The binder covers a surface of ribosomal silencing factor RsfS, from Bacteroidota, where helices, strands and loops present aromatic and aliphatic side chains among charged and polar ones. It is a 76-residue minibinder with three helices.

Target sequence: MDKLIETIVSAIEDKKGKNIVSLDLSGFDGAICSHFVVCNADSTTQVCAIAAEIEEKVFEKLGEKVWRIEGQQNGVWVAMDYVDVVVHIFQTELRSFYKLEELWADAPLVKYEYEE

Starting binder: ETFLEYIARTESREELEGLVDSARYLVRTLRSWVRRNRRGAEGASEKLKRAFRRAEALLAEFEEPYRVLKEKLAAM

In silico complex, binder last:
Amino acid sequence: MDKLIETIVSAIEDKKGKNIVSLDLSGFDGAICSHFVVCNADSTTQVCAIAAEIEEKVFEKLGEKVWRIEGQQNGVWVAMDYVDVVVHIFQTELRSFYKLEELWADAPLVKYEYEE
Amino acid sequence: ETFLEYIARTESREELEGLVDSARYLVRTLRSWVRRNRRGAEGASEKLKRAFRRAEALLAEFEEPYRVLKEKLAAM
Repeated sequence: MDKLIETIVSAIEDKKGKNIVSLDLSGFDGAICSHFVVCNADSTTQVCAIAAEIEEKVFEKLGEKVWRIEGQQNGVWVAMDYVDVVVHIFQTELRSFYKLEELWADAPLVKYEYEE
Repeated sequence: ETFLEYIARTESREELEGLVDSARYLVRTLRSWVRRNRRGAEGASEKLKRAFRRAEALLAEFEEPYRVLKEKLAAM
């Protein structure tokens, strides 16, 4: 679990993804997955580049194939389903409209800081 | 800026198509979560019940923007 999230976050950082957080959903009985990883990028091209980097790095380092990817062709909101972890990559404006963190406000949240 | 205001100033067909697709995915996902809550809510923790109530609220909040998106794209 920690290695998968670690690898995902590293890939996001490599492609300059912003505002990276993880949400620990494992304390919710009946939850769909154990973690969300959420970030945003300012362009649809950058969103797609982040998704591609995650897929490549996770497979190269961990041998894990993504189960399902949604939204890849438009880059407005890409969801990458690794079963226990779901990655959500938003175009910046949509992240605030879709309120994903607010929906799961009771989940423990980790912010991933990086040098500016 | 509200989502309705953002939709109103979006003029690109390609951008509107992306917004429609993502809103459809959100709505389908929220409906699935709300349905699971109704079927399995008895015995669920209070924090899970709160999360599903927020999902119901968000779904209701998105009904108008989603309709407006679809109408705007169809009118182009």

Every structure and binding effect here, however believable, is computed rather than measured. Each mutant is made from the incumbent, the best design so far, and compared with it. Edited residues always belong to the binder.

## Mutant 1: F62W

Problem: F62, in helix 3, rests against target F97 and Y98. How would binding shift with F62W?

Solution: It would probably strengthen, and the edit is kept. W62 meets the same residues, so its larger ring may cover this aromatic patch more fully.

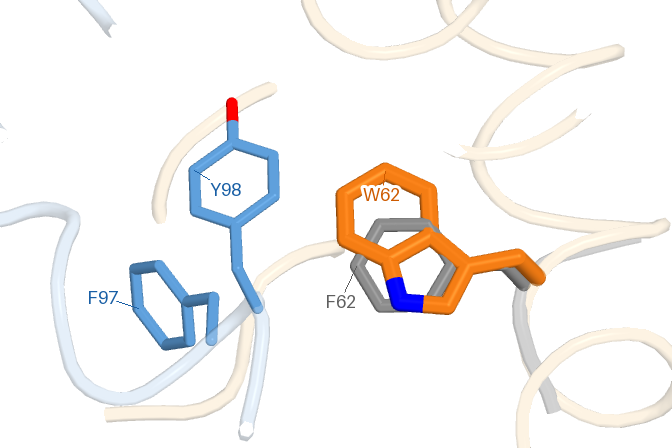
F62W beside target F97 and Y98, with the old side chain gray, the new one orange and target residues blue. Here and below, any dashes link polar atoms that lie close in one sampled model; only those that persist from model to model count as bonds in the text.

## Mutant 2: F3M+L48Q

Problem: F3, in helix 1, touches target F97, while L48, in helix 3, touches target F28 and W104. Is F3M+L48Q a help, a hindrance or neither?

Solution: A predicted help, and both edits carry forward. M3 stays on target F97, and Q48 hydrogen-bonds to the backbone of target D29. An amide may suit that loop, though neither edit is tested alone.

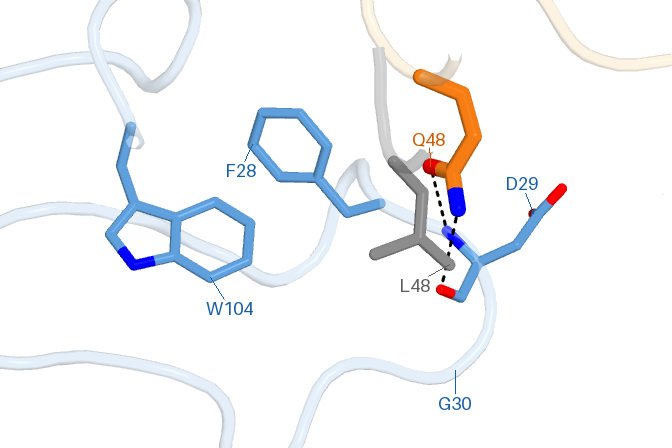
L48Q with target F28, D29, G30 and W104.

## Mutant 3: Y25I

Problem: Y25, in helix 2, lies against target E70, W77 and H88. Does Y25I bind better or worse than the incumbent?

Solution: Far worse, by prediction, so the incumbent stays. I25 still meets target E70 and W77 but loses H88, and binder E14, E15 and W33 also lose contacts. The shorter, branched side chain may seat this design less well.

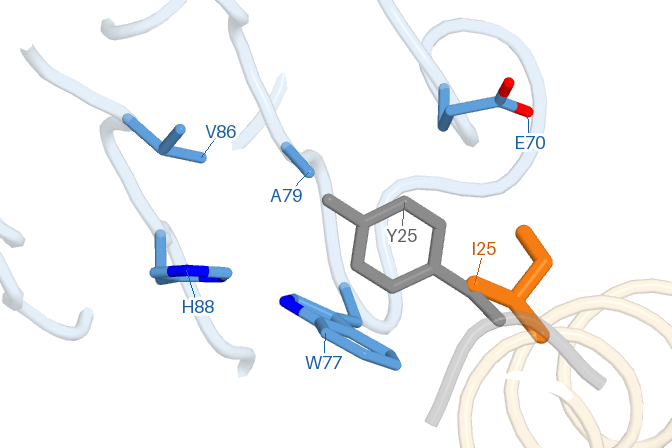
Y25I with target E70, W77, A79 and H88.

## Mutant 4: G18K+L26F+A51L

Problem: In helix 2, G18 grazes target N74 and V76, and L26 touches target Y98. In helix 3, A51 meets target F28 and W104. What would G18K+L26F+A51L do to binding?

Solution: It would likely strengthen it, and all three edits are kept. K18 lies against target N74 and V76, with a backbone hydrogen bond to N74. F26 adds target W77, and L51 adds target L103. Larger side chains plausibly fill spare room, but the credit cannot be divided.

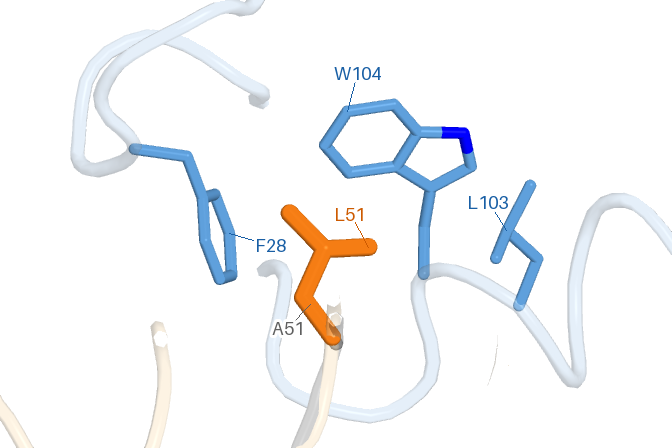
A51L with target F28, L103 and W104.

## Mutant 5: R54E

Problem: R54, in helix 3, forms a salt bridge with target D106 and hydrogen-bonds to the target backbone at E102 and L103. What is the verdict on R54E?

Solution: A predicted hindrance, so it is dropped. E54 loses those bonds and only brushes target L103. A carboxylate cannot donate hydrogen bonds as arginine does, and target D106 probably repels it.

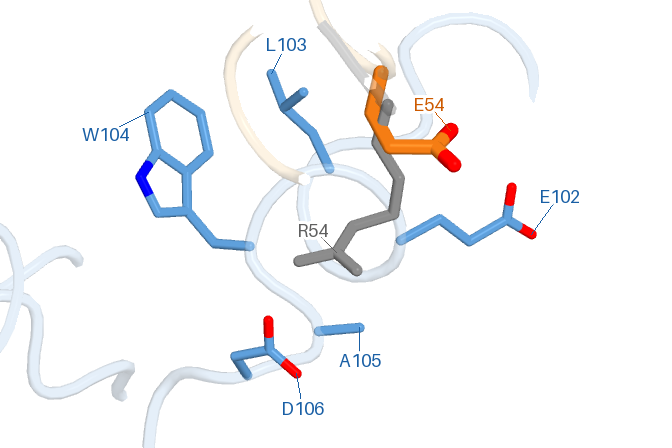
R54E with target E102, L103 and D106.

## Mutant 6: M3R+A23G+R50K

Problem: M3 touches target F97, A23 in helix 2 grazes target Y98, and R50 in helix 3 pairs with target D106. Is M3R+A23G+R50K a better or worse binder?

Solution: Much worse; computed binding drops sharply and the edits are discarded. R3 hydrogen-bonds to the backbone of target F97 but brings its positive charge near target K99. G23 and K50 keep their predecessors' contacts. Charge repulsion and a helix loosened by glycine are both possible causes.

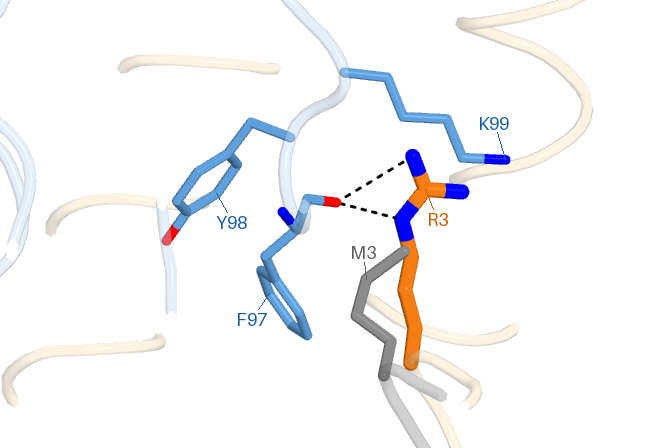
M3R with target F97, Y98 and K99.

## Mutant 7: K47A

Problem: K47, in helix 3, touches target F28 and D106 and hydrogen-bonds to the backbone of target G27. How would binding respond to K47A?

Solution: It would probably hardly shift, so K47 stays. A47 retains only the contact with target D106, suggesting that the lysine's other contacts add little.

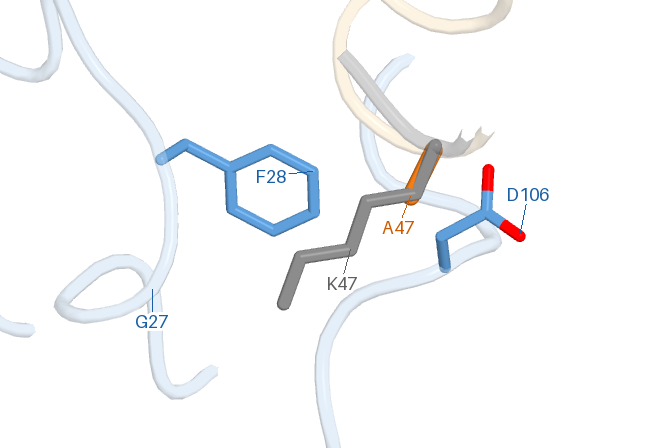
K47A with target G27, F28 and D106.

## Mutant 8: Y25I+N37F

Problem: Y25 now touches target E70 and W77, while N37, also in helix 2, skims target D29 and G30. Does Y25I+N37F help, hinder or do neither?

Solution: It is predicted to help and becomes the incumbent. I25 keeps both contacts, and F37 reaches the hydrophobic target residues I32 and W104. That packing may outweigh a cost of Y25I, or Y25I may cost less now that the tyrosine no longer touches target H88. The incumbent has changed since mutant 3, so both readings remain open.

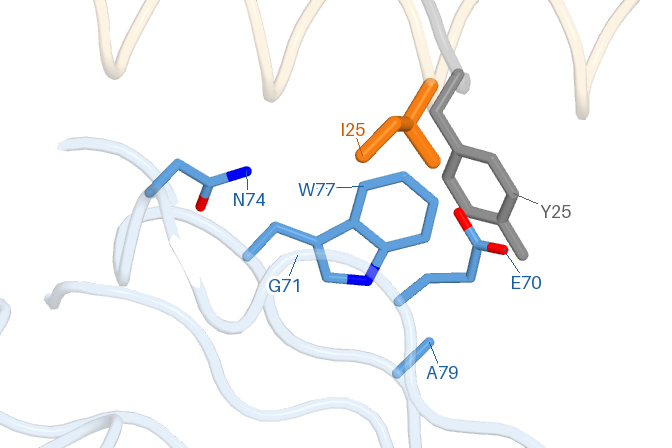
Y25I with target E70, N74 and W77.

## Mutant 9: E15Y+K47A

Problem: E15, in helix 2, has no lasting target contact, and K47 meets target G27, F28 and D106. Does E15Y+K47A bind better or worse than the incumbent?

Solution: Neither; predicted binding is about the same, and the edits are not kept. Y15 touches and hydrogen-bonds to target Q91, A47 keeps only target D106, and binder K18 loses a hydrogen bond to target T44. These changes may cancel, or each may be minor.

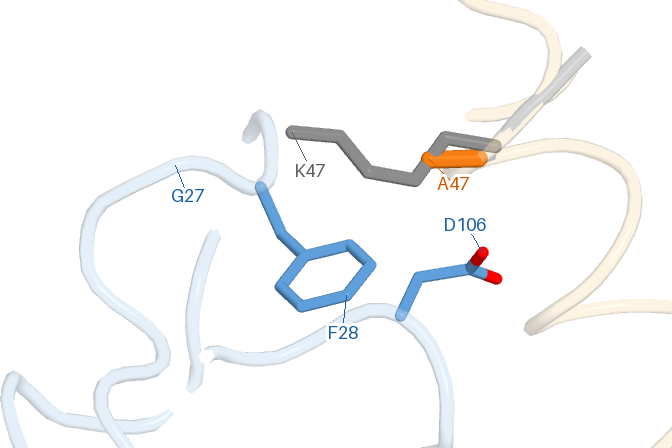
K47A with target G27, F28 and D106.

## Mutant 10: E15Y+A60E

Problem: Neither E15 nor A60, in helix 3, steadily touches the target. How would binding shift with E15Y+A60E?

Solution: It would probably stay level, and the incumbent stands. Y15 again gains target Q91 while binder K18 loses target T44. E60 makes no lasting contact, which may be why its charge is tolerated.

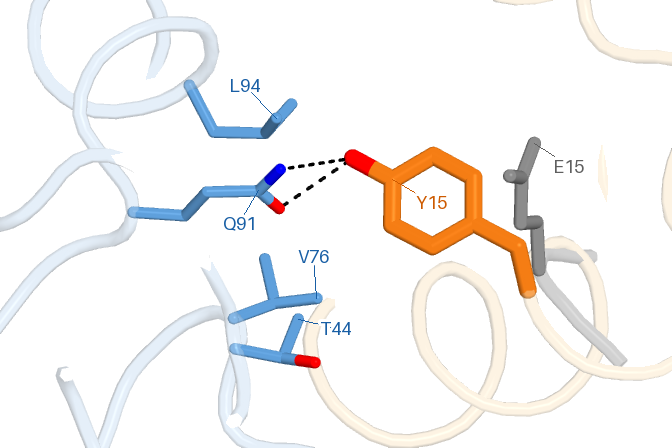
E15Y with target T44, V76, Q91 and L94.

## Mutant 11: K47A

Problem: K47 still contacts target G27, F28 and D106. On this incumbent, is K47A alone a help or a hindrance?

Solution: Neither, really, as modelled, and it is not adopted. Alanine again gives up target G27 and F28, reinforcing the inference that those contacts are dispensable here.

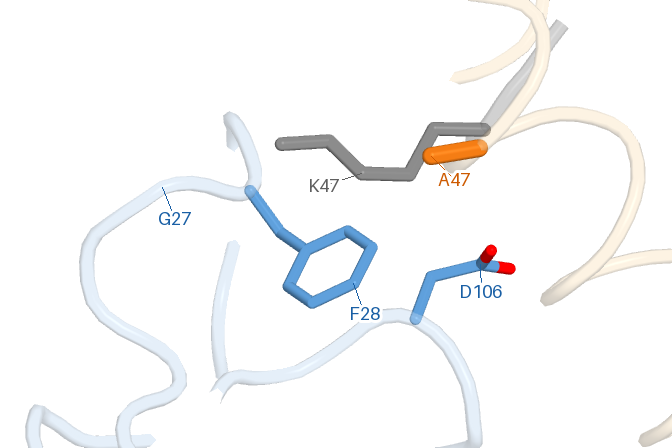
K47A with target G27, F28 and D106.

## Mutant 12: D21N+T29V+G40A

Problem: Along helix 2, D21 hydrogen-bonds to target N74, T29 grazes target W77, and G40 has no steady partner. Would D21N+T29V+G40A bind better or worse?

Solution: About the same, by prediction, so nothing changes. N21 keeps the bond and adds target Q73, while V29 and A40 only brush target W77 and D29, respectively. The edits seem too conservative to matter much.

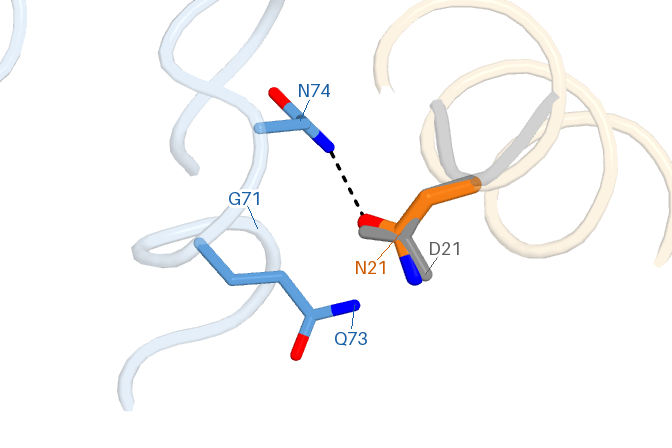
D21N with target G71, Q73 and N74.

## Mutant 13: K47A+P65I

Problem: K47 reaches target G27, F28 and D106, while P65, in helix 3, has no stable target contact. What would K47A+P65I do to binding?

Solution: Probably very little, and the incumbent remains. A47 touches only target D106, and I65 finds no partner. Replacing proline can steady a helix, but no benefit shows here.

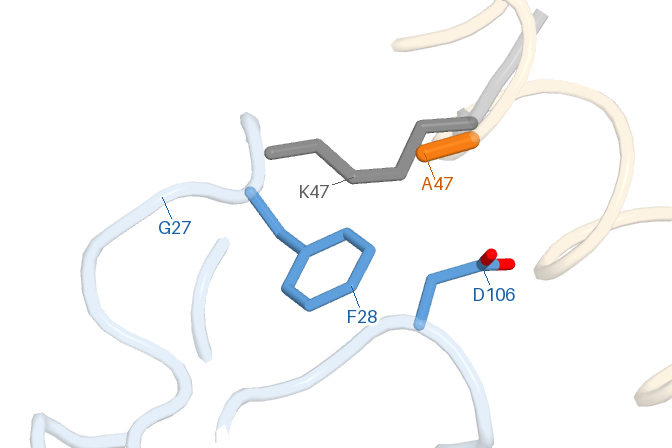
K47A with target G27, F28 and D106.

## Mutant 14: D21W+R28H+L58W

Problem: D21 bonds to target N74, R28 in helix 2 forms a salt bridge with target E70, and L58 in helix 3 touches target K99 and L103. What is the verdict on D21W+R28H+L58W?

Solution: A large predicted hindrance, and it is dropped. W21 loses the hydrogen bond and H28 the salt bridge. W58 bonds to the backbone of target Y98 but leaves L103. Any of these losses, or the added bulk, could be responsible.

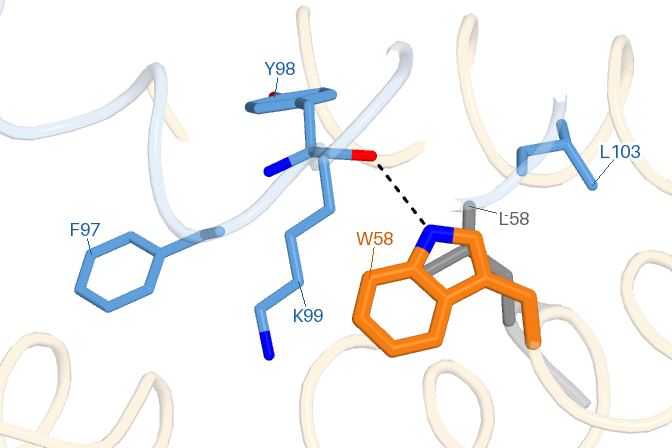
L58W with target Y98, K99 and L103.

## Mutant 15: E15Y

Problem: E15 still lacks a steady target partner. Does E15Y alone bind better or worse than the incumbent?

Solution: Neither; expected binding is about level, so E15 stays. Y15 bonds to target Q91 as binder K18 loses target T44, apparently an even trade.

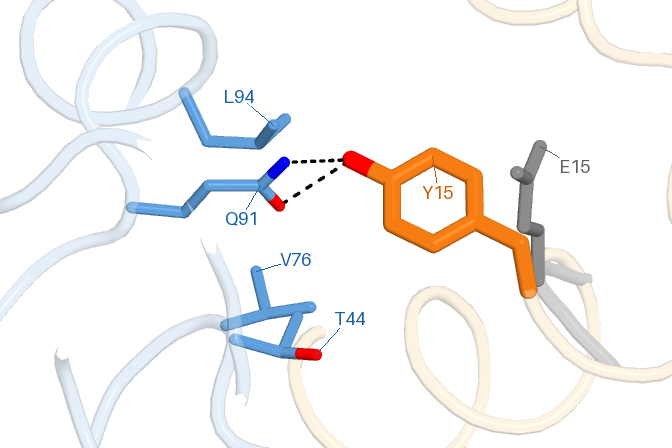
E15Y with target T44, V76, Q91 and L94.

## Mutant 16: T2F+R36W

Problem: T2, in a loop, skims target F97, and R36, in helix 2, hydrogen-bonds to the backbone of target G30. How would binding shift with T2F+R36W?

Solution: It would likely weaken, so the pair is rejected. F2 still only skims target F97, while W36 both bonds to and rests on target G30. The contacts do not explain the drop.

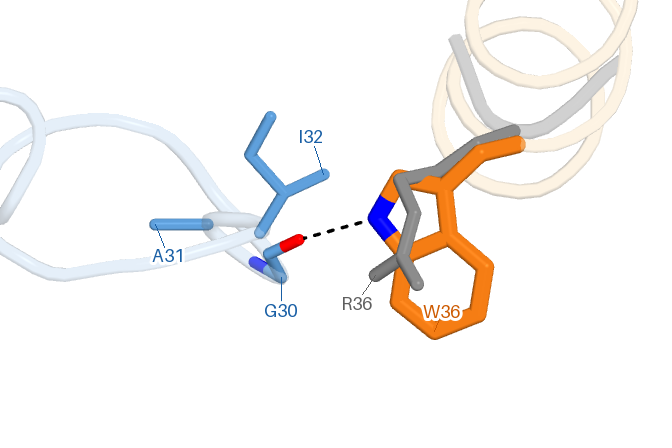
R36W with target G30, A31 and I32.

## The resulting design

The best design is mutant 8, predicted to bind far better than the start. It carries F3M+G18K+Y25I+L26F+N37F+L48Q+A51L+F62W.

Final binder: ETMLEYIARTESREELEKLVDSARIFVRTLRSWVRRFRRGAEGASEKQKRLFRRAEALLAEWEEPYRVLKEKLAAM

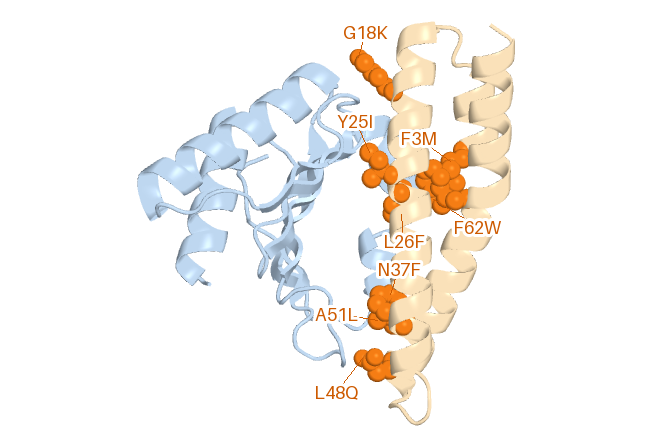
The final complex, with the target pale blue, the binder pale orange and side chains that differ from the start as orange spheres.

The predictions favor large hydrophobic side chains over the target's nonpolar patches. Binder W62 covers target F97 and Y98, binder F26 meets target W77 and Y98, and binder W33, F37 and L51 together cover target F28, I32, L103 and W104. Of these, only W62 is supported by a single edit.

Around that core, the favored designs offer complementary polar groups: arginine at binder 54 for target D106 and the nearby backbone and, less certainly, arginine at 28 for target E70 and hydrogen-bonding side chains at 21 and 48 for target N74 and D29. Binder positions 15 and 47 tolerate the replacements tried.

The predictions argue against an acid at binder 54. Combined edits also suggest avoiding positive charge at 3 near target K99, glycine at 23, tryptophan at 21 or 58, and the aromatic pair at 2 and 36. Isoleucine at 25 needs care, since it is favored only alongside other edits.